Interviewer: The target is a TetR family transcriptional regulator from Acidobacteriota.

Target sequence: MAQVSATLSEPRKSPVQARSTASVDAILKATVQVLVRVGKEKLTTTKVAQRAGVSVGTLYQYFPNKAALLRAALVLHVEAIIFEVEQVCVAQRGQPVEQMAEALAKAFLAVKMRDPKTSRALYAVGSDLEGAKIVSKGFARVNGAIVAMLETAPEPLAQELGLMATVLQSTISGVKRQLLESQIPEAEFPSLQRELVRAVRGYVRACVAQDAVLAPQA

Starting binder sequence: MSFSLSKYAKHMAQKGGAAEALAALVVFFYAFGMPKVPKAMKKDFKSVNKKSPKEKEEFKNLVLNMMKSRGVEPTEEQLKDLDKLINGED

This is the structural model for those sequences.
Amino acid sequence: MAQVSATLSEPRKSPVQARSTASVDAILKATVQVLVRVGKEKLTTTKVAQRAGVSVGTLYQYFPNKAALLRAALVLHVEAIIFEVEQVCVAQRGQPVEQMAEALAKAFLAVKMRDPKTSRALYAVGSDLEGAKIVSKGFARVNGAIVAMLETAPEPLAQELGLMATVLQSTISGVKRQLLESQIPEAEFPSLQRELVRAVRGYVRACVAQDAVLAPQA
Amino acid sequence: MSFSLSKYAKHMAQKGGAAEALAALVVFFYAFGMPKVPKAMKKDFKSVNKKSPKEKEEFKNLVLNMMKSRGVEPTEEQLKDLDKLINGED
């Protein structure tokens, strides 16, 4: 029985896409696992290949050296943060602005708190010049998502949305940096999150136009 | 970490199909600074290599638009690499 019909069972998952994507994922997952276990200095392409269950030759077909592995792992980590934050911003459209700010702070911290060992390991990768460029571009993309969310707030906002987004993201990033740089005990994370939420809610509340509806002058 | 490149590519494929998934993979490699995608990926382009010049230009624009939406500008080396990939050149 020959089927040339438009059934999607056969073309739903391209073997070509699955093969390359799966290989990249396996290698990057192994990179993070080795990085957490032995640290940046002791990580080798041989250890990563062994952990990933691939030959060293296969690994080099995708990543020519240790620096490329580490940078790729950092990019994937940053993309994970952006993806989570963008999903939260979409889910918060039309909600009260304090709820938006709270959800944003929680999302940022939840991604980092889900796996603090991975986050700390990749923070060191993000500190060099090439890593900093990756992080900076991620900041700009997140800023755009926050502005798009704030545009839907029902409250009249007295501040420029770009500035509000910058302050929100910078405040949350500063708390994140403290968590990653100063080895704050995990037991303190819920208290710190609570206070960060308090700070961002207070900030956006202060940005609401409180005294009068701004009337058009001309 | 639950997020993966496989999950991202599947998400893009559901919205726009296999071309979007392949483009997302290319953009991933360019975004972390590689002047060329991995050599192992050249066989992933066999379907694209057989397309009309118009369809090849559409794929190129898909990649460039994805880069722009992520705030990334392609380098001259990456533009040459993309052209070679699309056309099946060594």
């Amino acid at each position: 029985m020959a089927q040339v019909s438009a059934t999607l069972s056969e073309p739903r998952k391209s073997p070509v896409q699955a093969r390359s994507t799966a290989s990249v994922d396996a290698i990057l997952k192994a990179t993070v696992q080795v990085l957490v276990r032995v640290g940046k200095e002791k990580l080798t392409t041989t250890k990563v290949a062994q952990r990933a269950g691939v030959s060293v030759g296969t690994l080099y077909q995708y990543f020519p050296n240790k620096a490329a592995l580490l940078r790729a792992a950092l990019v994937l980590h940053v993309e994970a943060i952006i993806f989570e934050v963008e999903q939260v911003c979409v889910a918060q459209r039309g909600q009260p602005v304090e709820q938006m700010a709270e959800a944003l702070a929680k999302a940022f911290l939840a991604v980092k708190m889900r796996d603090p060992k991975t986050s700390r390991a990749l923070y060191a990768v993000g500190s060099d010049l090439e890593g900093a460029k990756i992080v900076s571009k991620g900041f700009a993309r997140v800023n755009g998502a926050i502005v798009a969310m704030l545009e839907t707030a029902p409250e009249p906002l007295a501040q420029e949305l770009g500035l509000m987004a910058t302050v929100l993201q910078s405040t949350i990033s500063g708390v994140k940096r403290q968590l990653l740089e100063s080895q704050i005990p995990e037991a303190e994370f819920p208290s710190l999150q609570r206070e960060l939420v308090r700070a961002v809610r207070g900030y956006v509340r202060a940005c609401v136009a409180q005294d009068a509806v701004l009337a058009p002058q001309a | 970490m639950s997020f993966s490149l496989s999950k991202y590519a599947k998400h893009m494929a559901q919205k726009g199909g296999a071309a979007e998934a392949l483009a997302a993979l290319v953009v991933f490699f360019y975004a972390f600074g590689m002047p060329k995608v991995p050599k192992a990926m050249k066989k992933d382009f066999k379907s694209v290599n057989k397309k009309s010049p118009k369809e090849k230009e559409e794929f190129k624009n898909l990649v460039l638009n994805m880069m722009k939406s992520r705030g990334v500008e392609p380098t001259e080396e990456q533009l040459k690499d993309l052209d070679k990939l699309i056309n099946g050149e060594d």

Designer: All structures and outcomes here are computed predictions, with no binding measurements behind them.

Interviewer: The binder's Phe3 lies against target Leu76, Glu79, Ala80 and Phe83, while its Gly71 has no lasting contact. How is predicted binding affected by p.Phe3Ile+p.Gly71Tyr?

Designer: It isn't, really. Ile3 keeps only target Ala80, while Tyr71 reaches target Arg141. The loss and gain may cancel. The starting design stays.

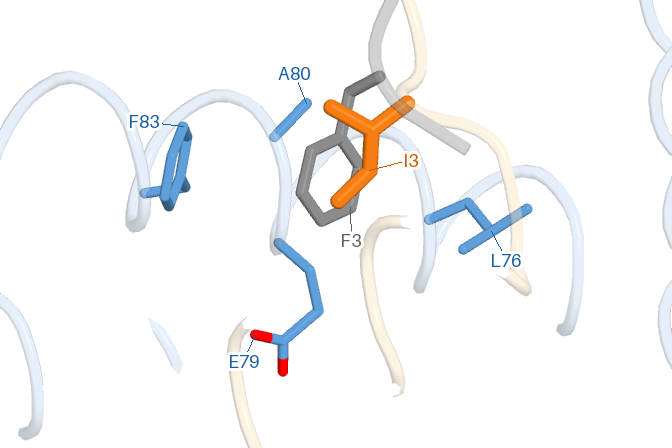
The p.Phe3Ile site beside target Leu76, Glu79, Ala80 and Phe83, with the old side chain gray, the new one orange and target residues blue. In every panel, a dashed line is a polar contact in that particular model; the discussion ignores those that don't recur across predictions.

Interviewer: Leu25, in the binder's second helix, grazes target Thr21. Is the p.Leu25Phe mutant a stronger binder?

Designer: No, it is predicted to bind about as well. The ring rests on Thr21, the binder shifts, and its Phe32 gains a backbone hydrogen bond to target Arg71. The extra bulk seems merely tolerated, and Leu25 stays.

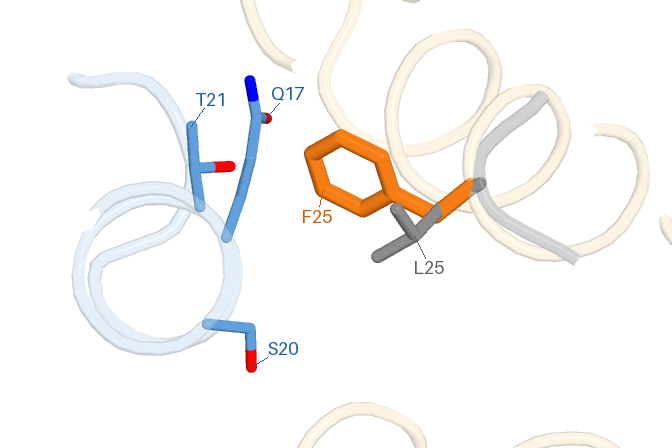
The p.Leu25Phe site with target Gln17, Ser20 and Thr21.

Interviewer: On that helix, Phe28 touches target Leu28, Val75 and Leu76, and Phe32 touches target Phe63, Arg71, Ala72 and Val75. What would you expect p.Phe28Val+p.Phe32Asp to do to binding?

Designer: Probably weaken it greatly, so it is dropped. The mutant has no reliably predicted placement. Valine shrinks one hydrophobic side chain and aspartate brings charge to a largely nonpolar patch; either could be responsible.

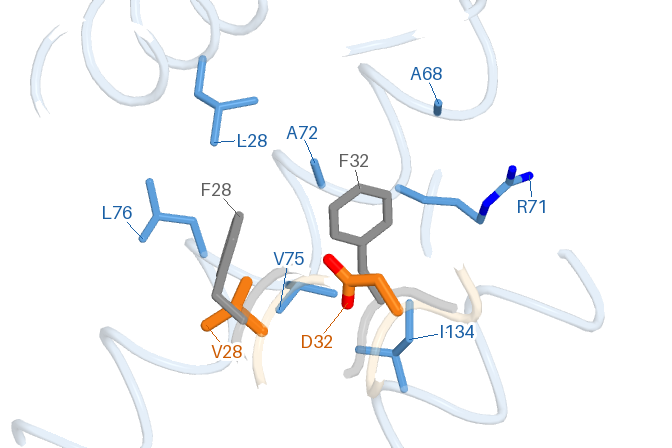
The p.Phe28Val+p.Phe32Asp mutant overlaid on the earlier pose, near target Leu28, Arg71, Ala72, Val75 and Leu76.

Interviewer: Besides Phe3 on its patch around target Leu76, the binder has Ala18 brushing target Gln17, Met41 brushing target Ser20, and Asp44 touching target Val16 and hydrogen bonding to Ser20. Does p.Phe3Arg+p.Ala18Asn+p.Met41Phe+p.Asp44Tyr bring stronger binding than the best design so far?

Designer: No, predicted binding weakens sharply, and none is kept. The binding arrangement becomes uncertain. Arginine may suit that mostly hydrophobic patch poorly, or losing aspartate's hydrogen bond may matter, but the substitutions cannot be separated.

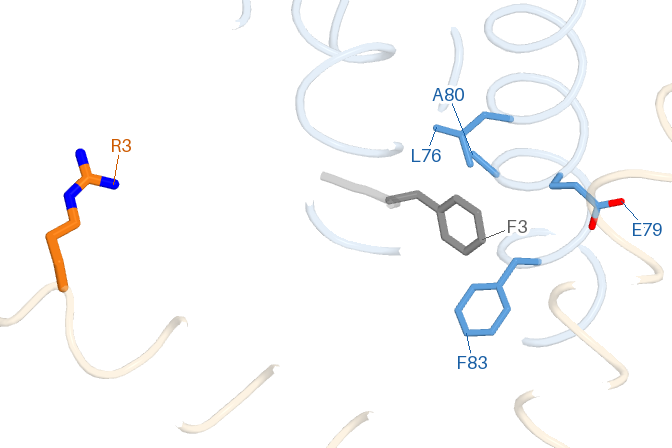
The p.Phe3Arg site overlaid on the earlier pose, with target Leu76, Glu79, Ala80 and Phe83.

Interviewer: Leu5, in the binder's first helix, contacts target Val24, and its backbone hydrogen bonds to target Asp25. How is binding affected by p.Leu5Lys?

Designer: Hardly at all, by prediction. Lys5 finds no steady partner and the binder shifts: its Phe3 leaves target Glu79, Ala80 and Phe83, while its Leu25 gains target Ser20. The contacts don't explain why this costs so little. Leu5 stays.

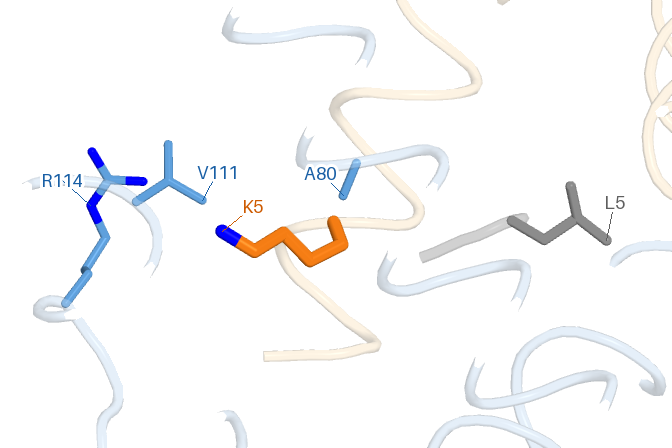
The p.Leu5Lys site, with the old binder overlaid on the new pose, and target Ala80, Val111 and Arg114.

Interviewer: The binder's Ser6 hydrogen bonds to target Asp25 through side chain and backbone. Arg70, in its fourth helix, forms a salt bridge with target Glu79 but lies against the like-charged target Arg141. Is p.Ser6Asn+p.Arg70Tyr a stronger binder?

Designer: No, the prediction is about level, so neither is kept. Asn6 retains the backbone bond and hydrogen bonds to target Thr21. Tyr70 touches and hydrogen bonds to Arg141, and the binder's Phe32 again bonds to target Arg71. Removing repulsion may offset losing the salt bridge.

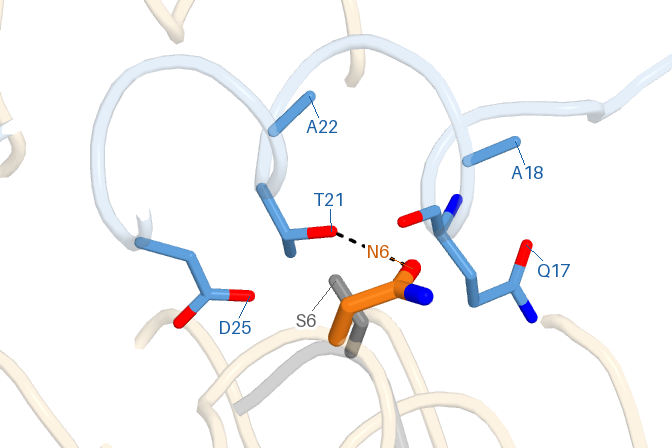
The p.Ser6Asn site with target Gln17, Thr21 and Asp25.

Interviewer: Ser2, in the binder's opening loop, has no lasting contact, and Ala21, in its second helix, only skims target Gln17. What do you expect from p.Ser2Leu+p.Ala21Gln?

Designer: Probably much stronger binding, making this the best design so far. Leu2 nestles against target Val32, Ala73, Leu76 and His77, Gln21 has no steady partner, and the backbone bond from binder Phe32 to target Arg71 appears. Covering that largely hydrophobic surface plausibly helps, though leucine's share isn't isolated.

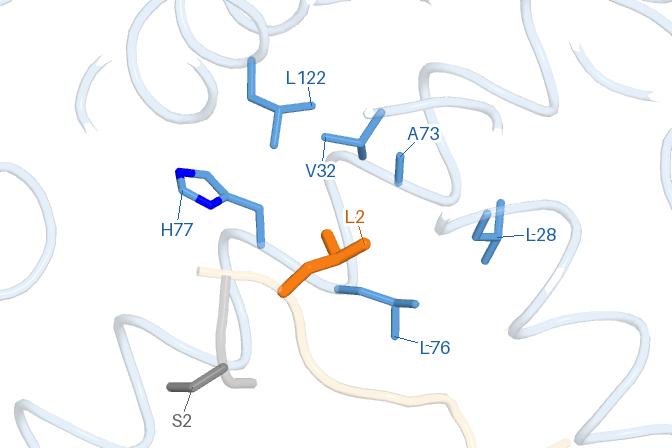
The p.Ser2Leu site, with the old binder overlaid on the new pose, and target Val32, Ala73, Leu76 and His77.

Interviewer: The binder's Phe32 now has that bond while touching target Phe63, Arg71, Ala72 and Val75. Does p.Phe32Ile bring stronger binding than the best design so far?

Designer: Yes, stronger binding is predicted, and it is carried forward. Ile32 keeps the same partners and bond, so the contacts don't explain the gain. Perhaps a smaller, still hydrophobic side chain fits more comfortably.

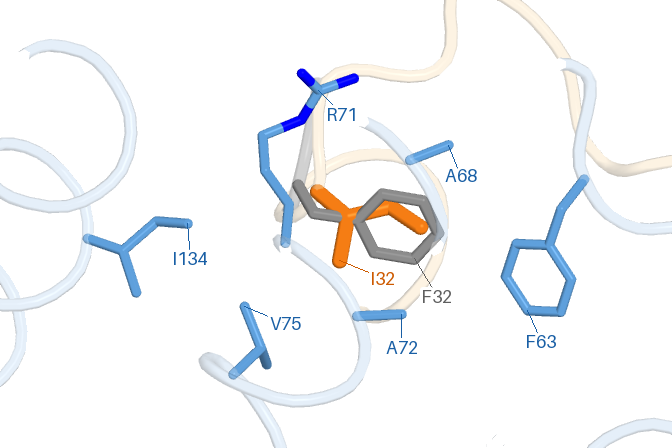
The p.Phe32Ile site with target Phe63, Arg71, Ala72 and Val75.

Interviewer: In this design, Ala18 has no steady partner, Phe28 touches target Ala72, Val75 and Leu76, Pro38 rests on target Tyr62, and Arg70 is near target Arg141. How is binding affected by p.Ala18Tyr+p.Phe28Tyr+p.Pro38Tyr+p.Arg70His?

Designer: Very negatively in the prediction, which yields no dependable complex. Tyr28 might push a hydroxyl into a nonpolar patch, and replacing Pro38 might alter its loop, but no single cause is established. All are dropped.

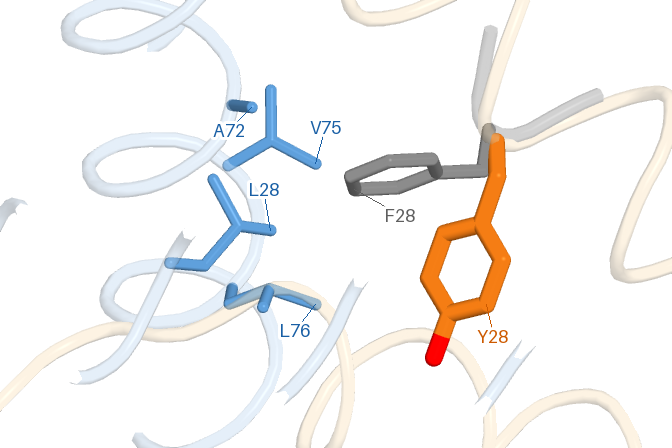
The p.Phe28Tyr site overlaid on the earlier pose, with target Leu28, Ala72, Val75 and Leu76.

Interviewer: The binder's Phe29 contacts target Phe63, Ala40 in its third helix contacts target Gln61 and Tyr62, Arg70 neighbors target Arg141, and Val72 touches target Lys137. Is p.Phe29Gly+p.Ala40Asp+p.Arg70Lys+p.Val72Pro a stronger binder?

Designer: No, it is predicted to be weaker and is set aside. Gly29 and Pro72 lose their contacts, Asp40 touches and hydrogen bonds to Tyr62, and Lys70 lies against Arg141, still like-charged. Binder Tyr8 gains target Val75, and binder His11 bonds to target Glu86. Lost hydrophobic contact may outweigh these gains, and glycine can destabilize a helix.

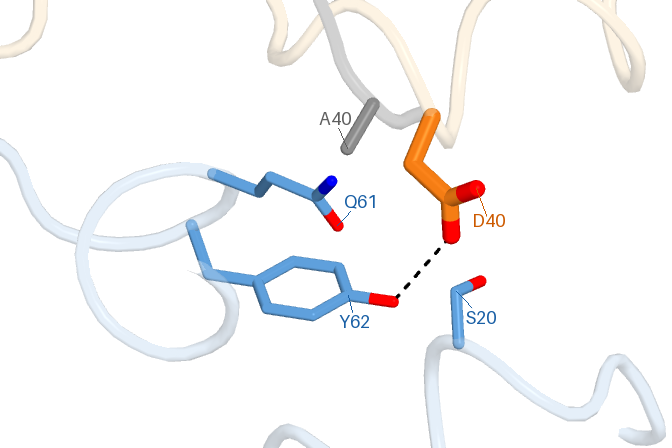
The p.Ala40Asp site with target Ser20, Gln61 and Tyr62.

Interviewer: The binder's Leu25 touches target Thr21, and Ile32 sits among target Phe63, Arg71, Ala72 and Val75. What would you expect of p.Leu25Tyr+p.Ile32Asp?

Designer: Probably far weaker binding, so it is discarded. Tyr25 keeps Thr21, but Asp32 keeps only Val75 and loses the backbone bond. The binder shifts, losing contacts that include its Leu2 with target His77. I suspect the charge, which is costly to bury: both mutants carrying Asp32 fare badly, though neither isolates it.

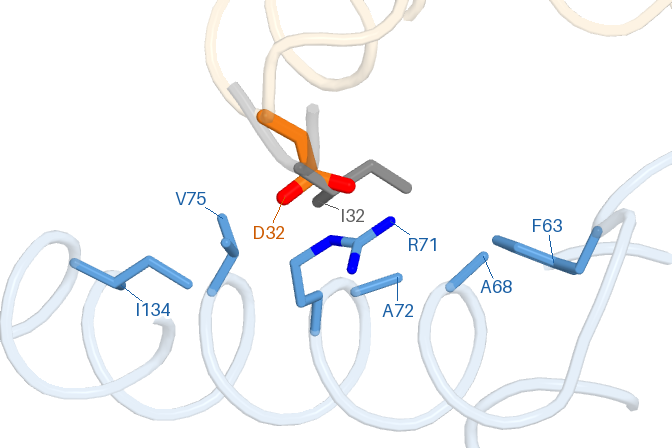
The p.Ile32Asp site with target Phe63, Arg71, Ala72 and Val75.

Interviewer: The binder's Phe3 touches target Leu76, Glu79, Ala80 and Phe83. In its first helix, Tyr8 touches target Leu76 and Glu79, and His11 touches target Phe83. Its Gly71 grazes target Lys137. Does p.Phe3Met+p.Tyr8Phe+p.His11Arg+p.Gly71Leu bring stronger binding than the best design so far?

Designer: Yes, predicted binding strengthens, and all are carried forward. Met3 keeps its partners except Phe83, while Phe8 and Arg11 keep theirs. Leu71 reaches target Ala140 and Arg141, and binder Met1 gains a backbone hydrogen bond to target Asp115. Added nonpolar contact may help, but the credit belongs to the set.

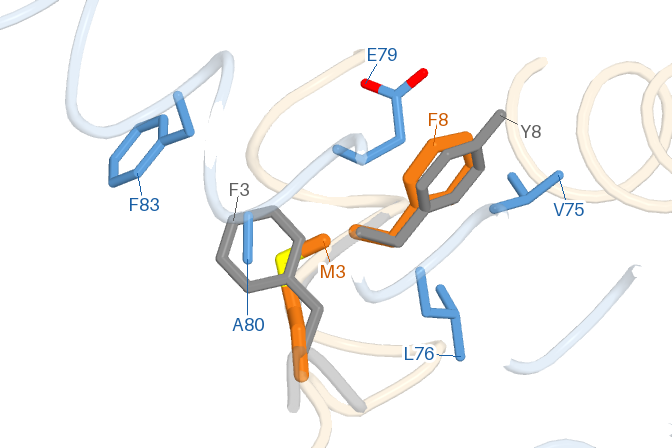
The p.Phe3Met and p.Tyr8Phe sites with target Val75, Leu76, Glu79, Ala80 and Phe83.

Interviewer: Now the binder's Leu2 contacts target Leu28, Val32, Ala73, Leu76 and His77. Phe8 touches target Leu76 and Glu79, Leu22 touches target Gln17, and Arg70 bridges to target Glu79 beside target Arg141. How is binding affected by p.Leu2Tyr+p.Phe8Glu+p.Leu22Val+p.Arg70Leu?

Designer: Very negatively, as modelled, so none stays. The binder shifts, with Tyr2 against target Asp25 and Leu76, and Glu8 unengaged. Val22 keeps Gln17, Leu70 keeps only Arg141, and binder Met1 and Met3 lose contacts. Glutamate may suit the place beside hydrophobic Leu76 and acidic Glu79 poorly, though the other substitutions could contribute.

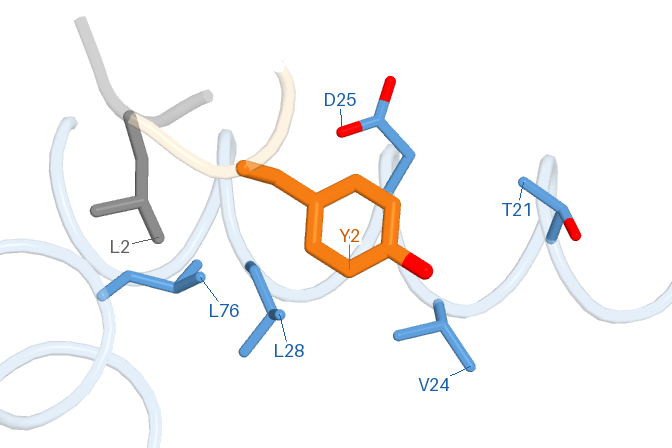
The p.Leu2Tyr site, with the old binder overlaid on the new pose, and target Asp25, Leu28 and Leu76.

Interviewer: Take the binder's Arg70 alone, attracted to target Glu79 and repelled by target Arg141. Is p.Arg70Asp a stronger binder?

Designer: No, computed binding is similar, and Arg70 stays. Asp70 forms a salt bridge with target Lys137 instead, while other contacts come and go. Partners of both charges lie nearby, which may be why reversing the charge matters little.

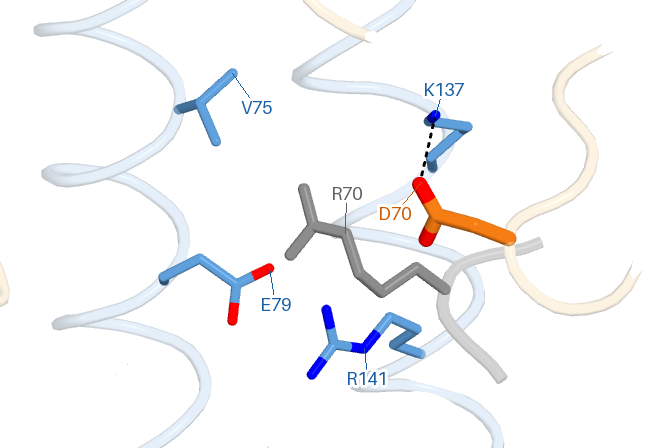
The p.Arg70Asp site with target Glu79, Lys137 and Arg141.

Interviewer: The binder's Leu2 lies among target Leu28, Val32, Ala73, Leu76 and His77, and Arg11 rests on target Phe83. What do you expect p.Leu2Phe+p.Arg11Leu to do to binding?

Designer: Probably nothing, so neither is adopted. Phe2 only brushes target Lys29, Leu11 keeps Phe83, and binder Ser6 gains hydrogen bonds to target Asp25, while some other contacts lapse. The contacts don't clearly explain the tie, which cautions against treating Leu2 as indispensable.

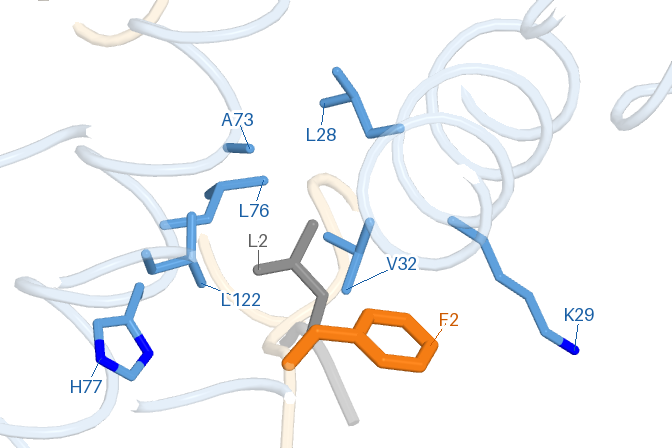
The p.Leu2Phe site with target Leu28, Lys29, Val32, Ala73, Leu76 and His77.

Interviewer: The binder's Met3 touches target Leu76, Glu79 and Ala80. Does p.Met3Trp bring stronger binding than the best design so far?

Designer: No, predicted binding matches it, and Met3 stays. Trp3 trades Leu76 for target Phe83, and binder Leu2 loses target Leu28. This position seems to accept hydrophobic side chains of varied size.

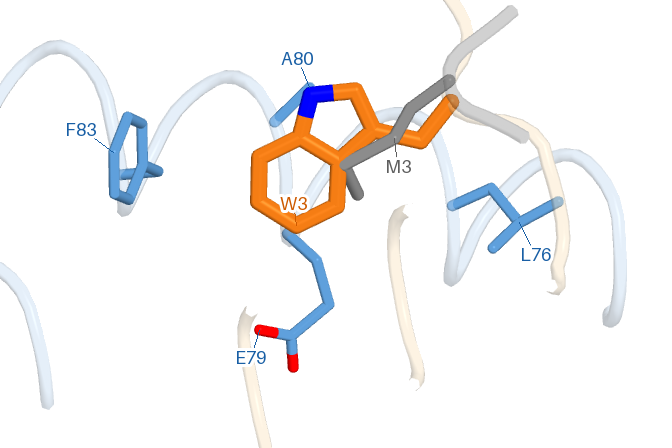
The p.Met3Trp site with target Leu76, Glu79, Ala80 and Phe83.

Interviewer: Which design is best overall?

Designer: The one carrying p.Ser2Leu+p.Phe3Met+p.Tyr8Phe+p.His11Arg+p.Ala21Gln+p.Phe32Ile+p.Gly71Leu. It is predicted to bind far better than the start, with a confidently modelled interface.

Final sequence: MLMSLSKFAKRMAQKGGAAEQLAALVVFFYAIGMPKVPKAMKKDFKSVNKKSPKEKEEFKNLVLNMMKSRLVEPTEEQLKDLDKLINGED

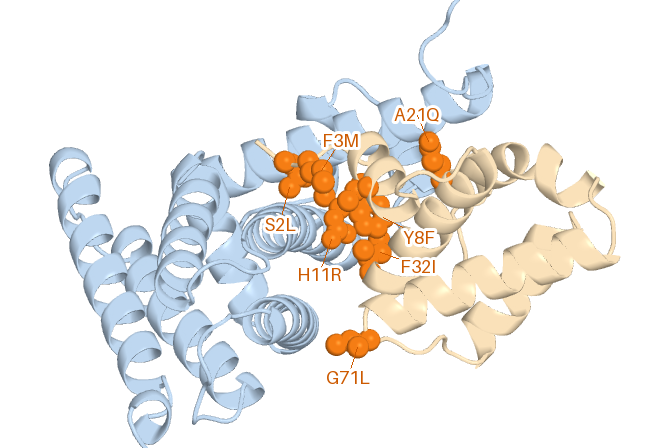
The final complex, with the target pale blue, the binder pale orange and side chains differing from the start as orange spheres.

Interviewer: What does this target want from a binder?

Designer: The predictions favor hydrophobic cover along the target helix spanning Arg71 to Phe83 and the neighboring Phe63, supplied by binder Leu2, Met3, Phe8, Phe28, Phe29 and Ile32. Isoleucine over phenylalanine at 32 is the only gain isolated to one substitution. Leucines at binder positions 2 and 71 extend the cover, though each arrives in company. Binder Pro38 and Ala40 rest on target Tyr62, and binder Asp44 supplies hydrogen bonds to target Gln17 and Ser20. Binder position 70 accepts either charge, and extra bulk at 3 or 25 brings no gain.

The predictions disfavor mutants that put charge at binder positions 3, 8 or 32, or that replace Phe28 or Phe29. Those warnings all come from combined substitutions, and the evidence is strongest against aspartate at 32.